Designing a minibinder against a DUF504 domain-containing protein

The starting design is an 87-residue minibinder with this sequence: GLSEKTIEKVKELIKERFEEFVKENNLNFEFKFIEVKEFKDDQGDPFYIFYVYFNKKGKREKMEVSLDEELSGIEEIIEEELEDLVQ

Its target is a DUF504 domain-containing protein from Euryarchaeota, modelled as: MIRMSFFRSKRPRDILNEIKWRGYPMHECTVHYLHRGAPGNTRTVRGSAIARLGHSFFEIEDGVSIPYHRIRMIEYRDEVVYRKNHGSGRSA

In silico complex, binder last:
């Protein structure tokens, strides 16, 4: 566990902005956010679909704003670099 | 949606914490006012951004506090945004 440990202590906004500012390819970034009704109640967007990184929300290509706190997980090059605190909300 | 009563209470909390933070850190910031805007995500679920306006050395500045309708984590969110002001 190397680079993933480094990112886990940071907020999703900070991670996404770090990837962008360091010149890392955003298309290798995957964002999973809360989306009721989808498998696992999450929707996935590639970093390339992000039109803008705002302070409190990011905008996707359709002009829709998603607040950073709805992000459940961020992957970079298939490694998890952010995961929201584990919930125990099982349907059992 | 947040009621007007709840919005005003959140504004009061943010102002109180902002001014306490300024005093604790011996900062030269002057609180001015807060505006709130409602946004909706891709499924129509609301979230709120409280825009905190203040003067820093005579210049108008802005801090943002982003909250869900449930106000989950409000104190931690406020503290994180305050800490960002001093980096």
């Amino acid at each position: 566990m190397i680079r993933m440990s480094f990112f886990r202590s940071k907020r999703p906004r900070d991670i996404l902005n770090e990837i962008k500012w360091r010149g890392y390819p955003m298309h290798e970034c995957t964002v999973h956010y809360l989306h009721r009704g989808a498998p696992g109640n999450t929707r996935t967007v590639r970093g390339s679909a992000i039109a803008r990184l705002g302070h409190s929300f990011f905008e996707i290509e359709d002009g829709v704003s998603i607040p950073y706190h709805r992000i459940r997980m961020i992957e970079y090059r298939d490694e998890v670099v952010y995961r929201k605190n584990h919930g125990s909300g099982r349907s059992a | 949606g947040l009621s007007e009563k709840t919005i005003e209470k959140v504004k009061e909390l943010i102002k109180e914490r902002f001014e306490e933070f300024v005093k604790e850190n011996n900062l030269n910031f002057e609180f001015k006012f807060i505006e709130v805007k409602e946004f909706k995500d891709d499924q129509g679920d609301p979230f709120y951004i409280f825009y905190v306006y203040f003067n820093k050395k005579g210049k108008r500045e802005k801090m943002e506090v982003s909250l869900d309708e449930e106000l989950s984590g409000i104190e931690e969110i406020i503290e994180e945004e305050l800490e960002d002001l001093v980096q």

The binder's strands set Phe39, Phe47 and Ile49 against target Phe57. From a loop, binder Asp42 hydrogen-bonds to target Tyr33 and His35 and forms a salt bridge with Arg43. Other acidic binder residues pair with the target's Arg11, Arg13, Arg36 and Arg70. All structures and outcomes here come from computation, with nothing measured in an assay. Each mutant is built on and compared with the current lead, the best design so far.

Q: Does D42R/Q43S/F47L improve predicted binding, or is it a liability?

A: It's a large liability, and the mutant cannot be placed reliably on the target. Arginine at binder position 42 would face target Arg43, replacing attraction with likely repulsion. The other edits shrink side chains that rest on target His35 and Phe57, so the blame may be shared.

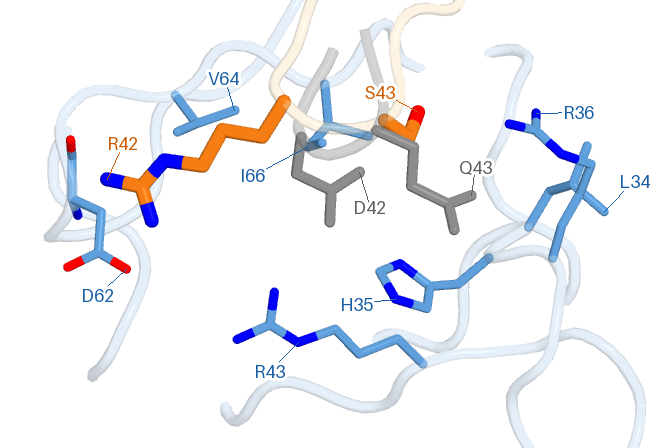
D42R/Q43S is overlaid on the earlier pose near target His35, Arg36 and Arg43, with old side chains gray, new ones orange and target residues blue. Each close-up shows one of several predicted models, with close polar atoms joined by dashes; some don't hold up in repeat predictions, and the text doesn't count them.

Q: Is F39Y/P46A expected to bind less or more avidly than the current lead?

A: Less avidly. Binder Tyr39 still lies against target Phe57, but Ala46 lacks the backbone hydrogen bond that Pro46 makes to target Arg70. Proline's rigidity may help present that backbone, though the tyrosine could also contribute to the loss.

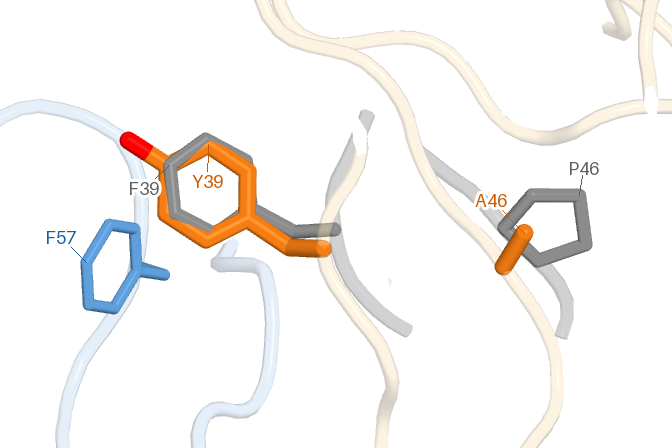
F39Y/P46A is shown with target Phe57.

Q: Compared with the current lead, does D45K/S72E have improved binding?

A: Yes, predicted binding improves, and both edits carry forward. Binder position 45 gives up its salt bridge to target Arg36, and neither new side chain makes a lasting contact. Elsewhere, binder Lys40 gains a backbone hydrogen bond with target Ser65, while binder Asp41 and Ile77 settle against target Arg70 and His69, respectively. Binder Glu81 loses its bridge to target Arg13. The benefit may come indirectly from this rearrangement.

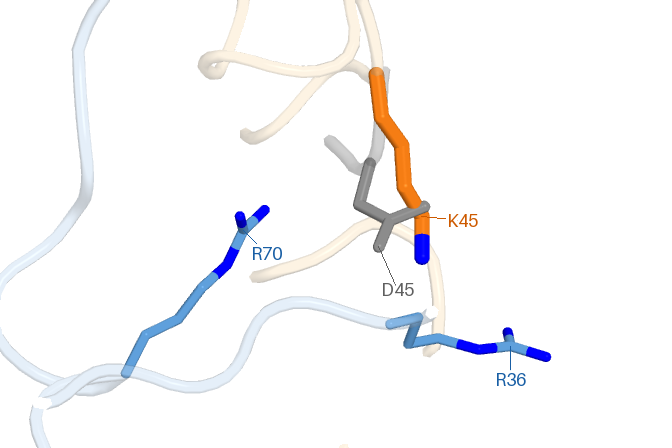
D45K appears with target Arg36 and Arg70.

Q: Is F39I/F47Y worth trying?

A: Probably not; binding is predicted to fall sharply, with no dependable pose. Both binder phenylalanines rest on target Phe57. Isoleucine removes one flat ring, and tyrosine adds a hydroxyl that may fit poorly, but their effects cannot be separated.

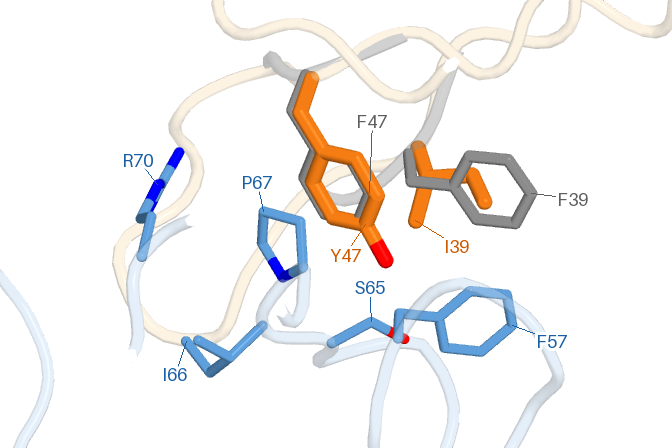
F39I/F47Y is overlaid on the earlier pose beside target Phe57, Ser65 and Pro67.

Q: What's the binding outcome of K40Y/D42M?

A: A large predicted reduction, leaving the binder's placement uncertain. Binder Lys40 bonds to the target through its backbone, which tyrosine could in principle do too. Methionine is the likelier culprit, since it cannot reproduce Asp42's polar bonds to target Tyr33, His35 and Arg43.

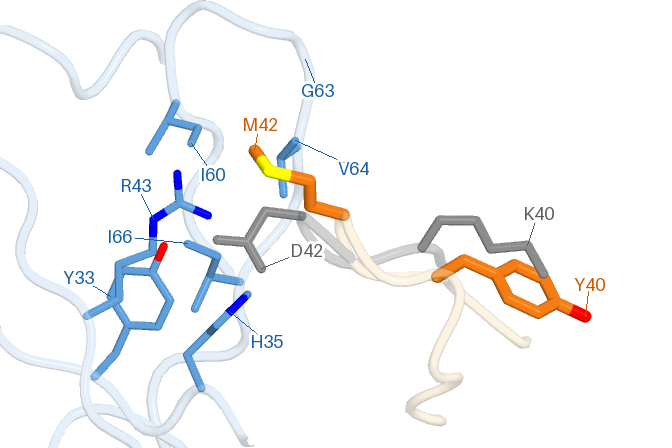
K40Y/D42M is drawn with target Tyr33, His35, Arg43 and Val64.

Q: Should I prioritize D41Q/D84E when choosing binders to make?

A: No, deprioritize it; modelled binding falls. Binder Gln41 trades a salt bridge with target Arg70 for a hydrogen bond to the target's Ser65 backbone, while binder Lys40 and Asp42 lose their bonds to target Ser65 and Tyr33, respectively. Binder Glu84 keeps the bridges to target Arg11 and Arg13 but approaches the target's negatively charged Asp14. Either edit could be costly.

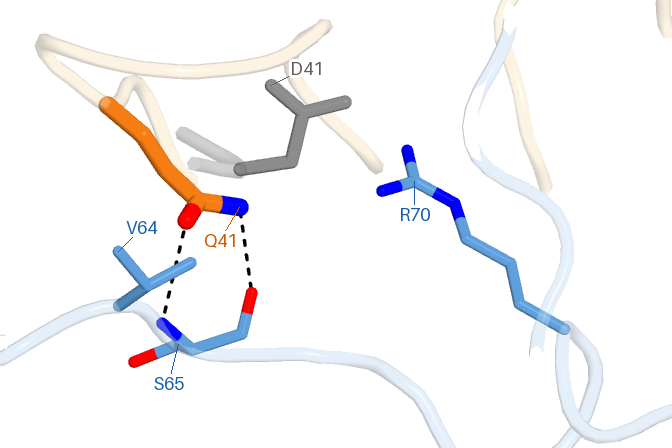
D41Q is shown near target Val64, Ser65 and Arg70, with the old binder overlaid on the new pose.

Q: Does E38Q/S66A improve binding, or is it a liability?

A: It improves predicted binding and becomes the current lead. Binder position 38 has no persistent contact before or after. Ala66 keeps the backbone hydrogen bond to target His69 but loses serine's side-chain bond, and binder Asp68 also lets go of that histidine. These contacts don't explain the gain.

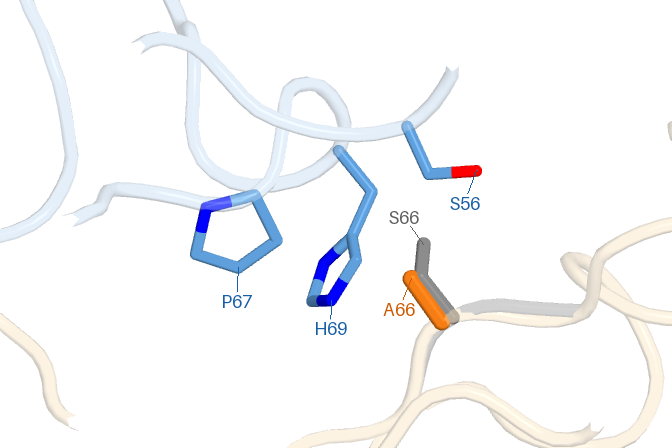
S66A appears with target Ser56, Pro67 and His69.

Q: Is K40N/E80K/E81K predicted to bind less or more avidly than the current lead?

A: Far less avidly. Binder Asn40 preserves the backbone bond to target Ser65, and position 80 only grazes the target. Binder Glu81, however, pairs with target Arg11 in the current lead, and lysine puts a positive charge there, a plausible source of repulsion. A salt bridge that the lead now has between binder Glu72 and target Arg36 also disappears.

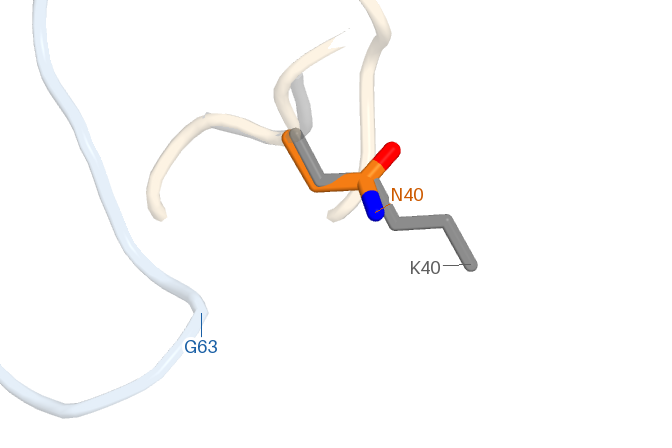
K40N is shown with target Gly63.

Q: Does E64M/A66I/E81K bind better than the current lead?

A: No, computed binding declines steeply, and no trustworthy pose emerges. Methionine would forfeit binder Glu64's hydrogen bond to target Ser56, isoleucine may crowd target His69, and Lys81 again reverses a charge near target Arg11. Any of these could matter.

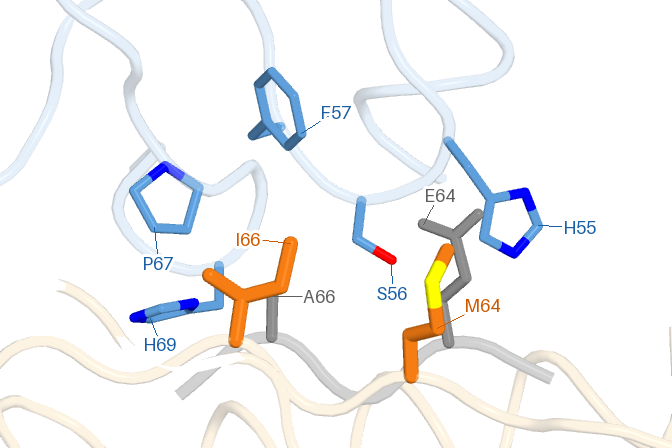
E64M/A66I is drawn with target His55, Ser56 and His69.

Q: Would D42E/E64K be worth making?

A: Probably not; a large fall in binding is predicted, without a reliable pose. Glutamate keeps binder Asp42's charge, but its extra length may misalign the bonds to target Tyr33 and His35. Lys64 also replaces a hydrogen-bond acceptor beside target Ser56 with a positively charged donor.

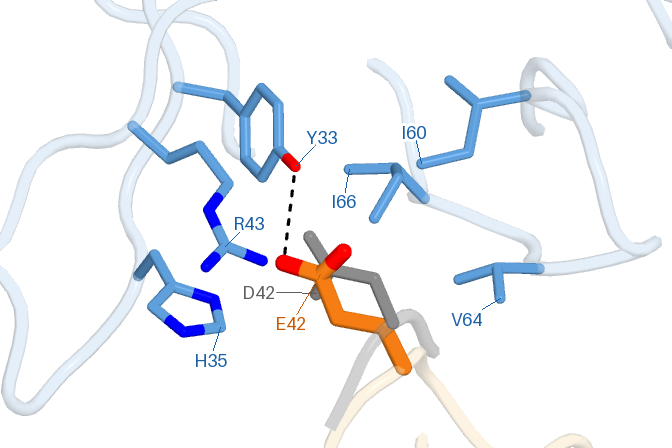
D42E appears among target Tyr33, His35, Arg43 and Ile66.

Q: What happens to binding with V10I/D42Q/E72L?

A: A large reduction is predicted, and the complex is poorly defined. Binder Val10 has no regular contact to lose. The other edits remove the charges that pair binder Asp42 with target Arg43 and binder Glu72 with target Arg36, making them the likelier causes.

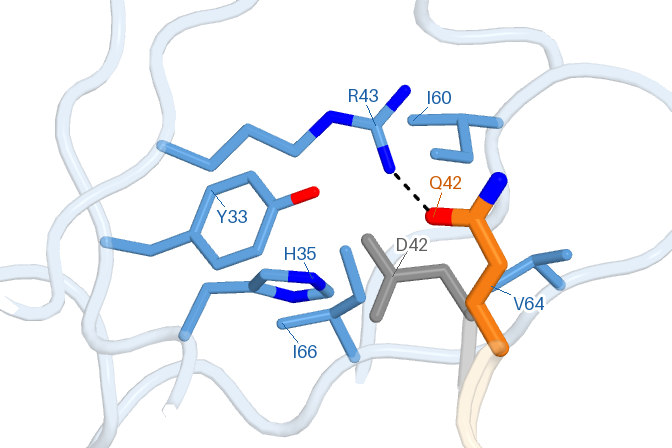
D42Q is shown with target Tyr33, His35 and Arg43.

Q: Should I prioritize I77F/E81L?

A: No; expected binding drops greatly, and the mutant finds no convincing placement. Phenylalanine may be too bulky where binder Ile77 meets target His69, while leucine cannot maintain binder Glu81's salt bridge to target Arg11.

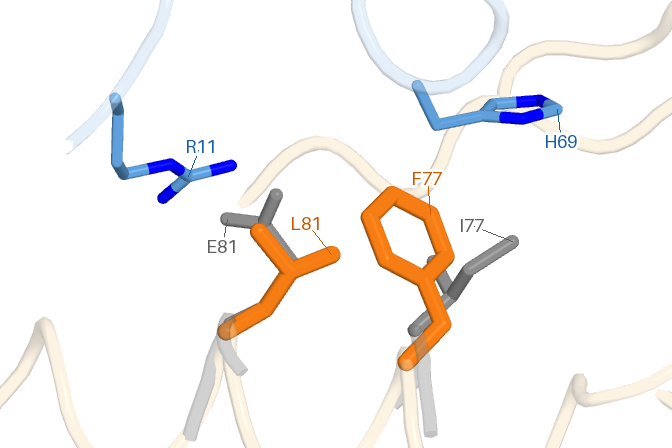
I77F/E81L is overlaid on the earlier pose with target Arg11 and His69.

Q: Is D41S/F47N/E76Y an improvement or a liability?

A: It's a large predicted liability. Binder Asn47 hydrogen-bonds to target Ser65 and Arg70 but loses phenylalanine's packing against target Phe57. Binder Ser41 gives up the salt bridge to target Arg70, and position 76 is peripheral either way. The new hydrogen bonds apparently cannot repay the lost packing and charge pairing.

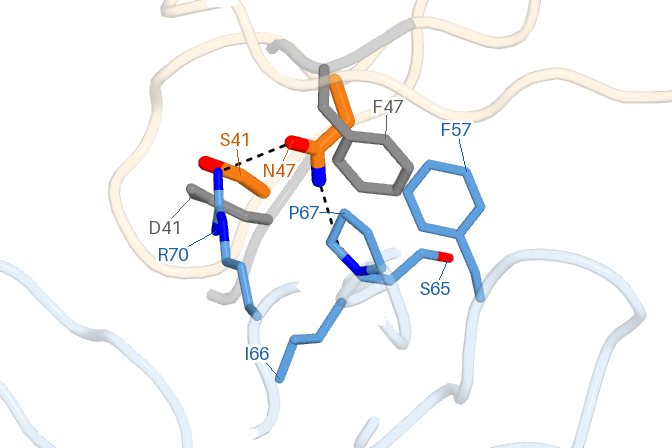
D41S/F47N is drawn with target Phe57, Ser65, Pro67 and Arg70.

Q: Is Q43N/F47V/E76V modelled to bind less or more avidly than the current lead?

A: Much less avidly. Binder Asn43 retains glutamine's contacts with target His35 and Arg36, and position 76 still only brushes the target. Binder Val47 reaches target Pro67 but falls short of Phe57 and Ser65. Losing the large ring is the most plausible cause, though that edit is not tested alone.

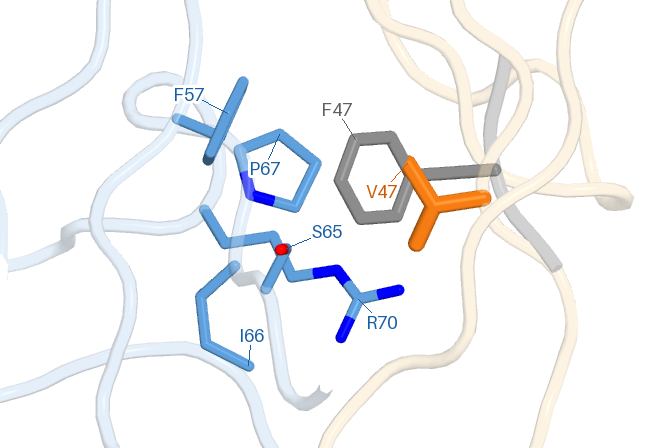
F47V appears with target Phe57, Ser65 and Pro67.

Q: Compared with the current lead, does D42E/E72L have improved binding?

A: No, predicted binding declines greatly, and the pose is unresolved. Leucine cannot keep binder Glu72's bridge to target Arg36. This repeat of D42E with a different companion also suggests that binder position 42 needs aspartate's short reach as well as its charge.

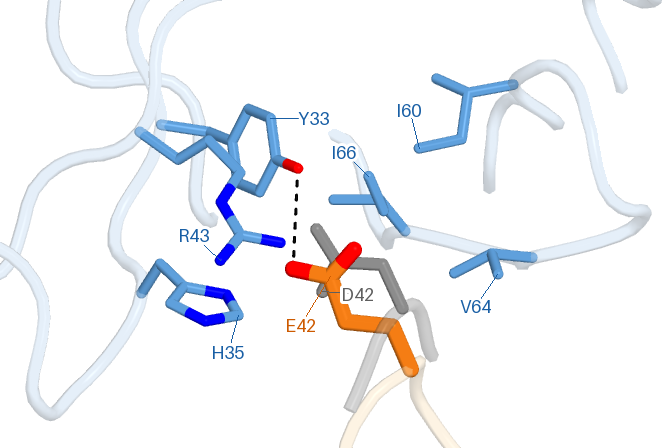
D42E is drawn beside target Tyr33, His35 and Arg43.

Q: How about F47W/D68E/E70D: is it worth it?

A: Probably, yes. A gain in binding is predicted, and this mutant becomes the current lead. Binder Trp47 keeps the packing on target Phe57, Ser65 and Pro67 and adds a hydrogen bond to the Ser65 backbone, which its ring NH makes possible. Binder Glu68 retains the salt bridge to target Arg70 and also touches and hydrogen-bonds to target His69. Binder position 70 stays out of steady contact. Both Trp47 and Glu68 may contribute.

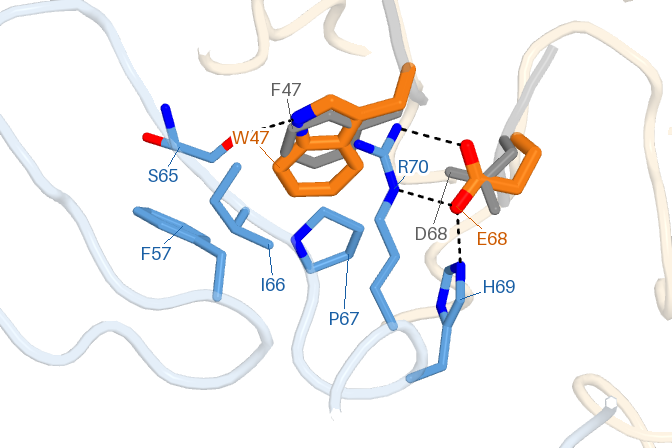
F47W/D68E is shown with target Phe57, Ser65, Pro67, His69 and Arg70.

Q: What's the binding outcome of K40I/D42G?

A: A large computed reduction, with a shift in pose. Binder Ile40 loses the backbone bond to target Ser65. Binder Gly42 finds a backbone bond with target Gly63 but has no side chain to engage Tyr33, His35 or Arg43. Removing that anchor may let the binder slide.

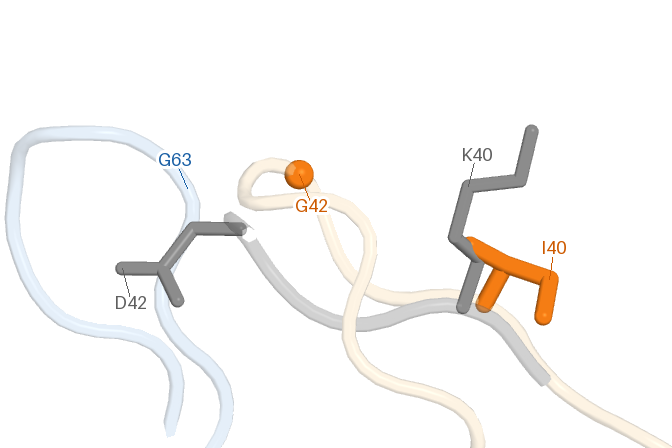
K40I/D42G appears near target Gly63, with the old binder overlaid on the new pose.

Q: Should D41S/E72L/E81Q be a priority to make?

A: No; predicted binding falls steeply, and no credible pose remains. Binder Asp41 and Glu72 bridge to target Arg70 and Arg36, respectively, which their replacements cannot do. Binder Glu81 has no stable contact in the current lead, though neutralizing it may weaken the overall attraction to this arginine-rich surface.

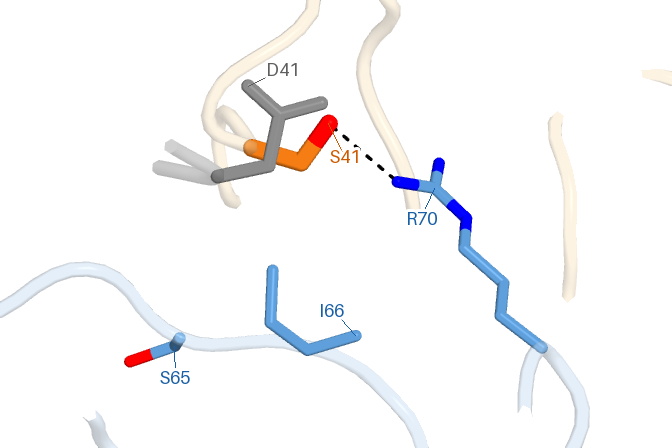
D41S is shown with target Ser65, Ile66 and Arg70.

The best design overall carries E38Q/D45K/F47W/S66A/D68E/E70D/S72E. It is predicted to bind far better than the starting design, with a confidently modelled interface. Its sequence is: GLSEKTIEKVKELIKERFEEFVKENNLNFEFKFIEVKQFKDDQGKPWYIFYVYFNKKGKREKMEVALEEDLEGIEEIIEEELEDLVQ

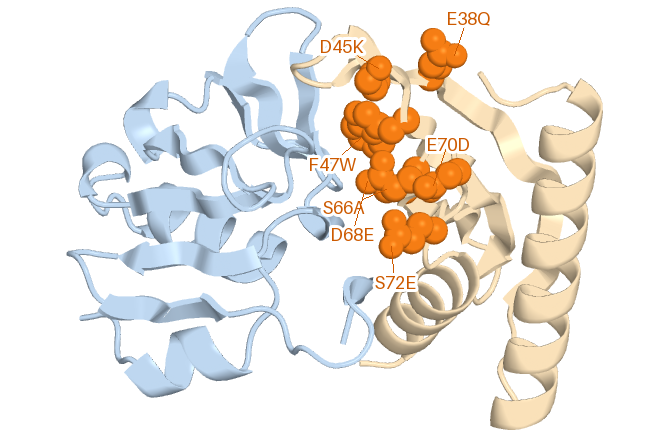
The whole final complex shows the target in pale blue and the binder in pale orange, with side chains that differ from the start as orange spheres.

Against this target, the predictions favor a hydrophobic patch surrounded by acidic side chains. Binder Phe39, Trp47 and Ile49 cover target Phe57. Position 47 appears to suit phenylalanine or tryptophan, the latter also bonding to the target's Ser65 backbone. Mutants with smaller residues or tyrosine there fare far worse, though always alongside other edits.

They also favor keeping binder Asp42, whose short acidic side chain engages target Tyr33, His35 and Arg43. Every mutant that replaces it fares far worse, even with glutamate, although none changes it alone. Binder Asp41 and Glu68 supply negative charge for target Arg70, as binder Glu72 does for target Arg36 and binder Asp84 for target Arg11. Backbone hydrogen bonds from binder Lys40 and Ala66, polar contacts from Gln43 and Glu64, and packing from Ile77 complete the interface.

Not every salt bridge is needed, since the design improves while losing that of binder Asp45. What the predictions discourage in the binder is shrinking the aromatic patch, altering Asp42, stripping the acids at positions 41, 72 and 81, or pointing a positive side chain at the target's arginines.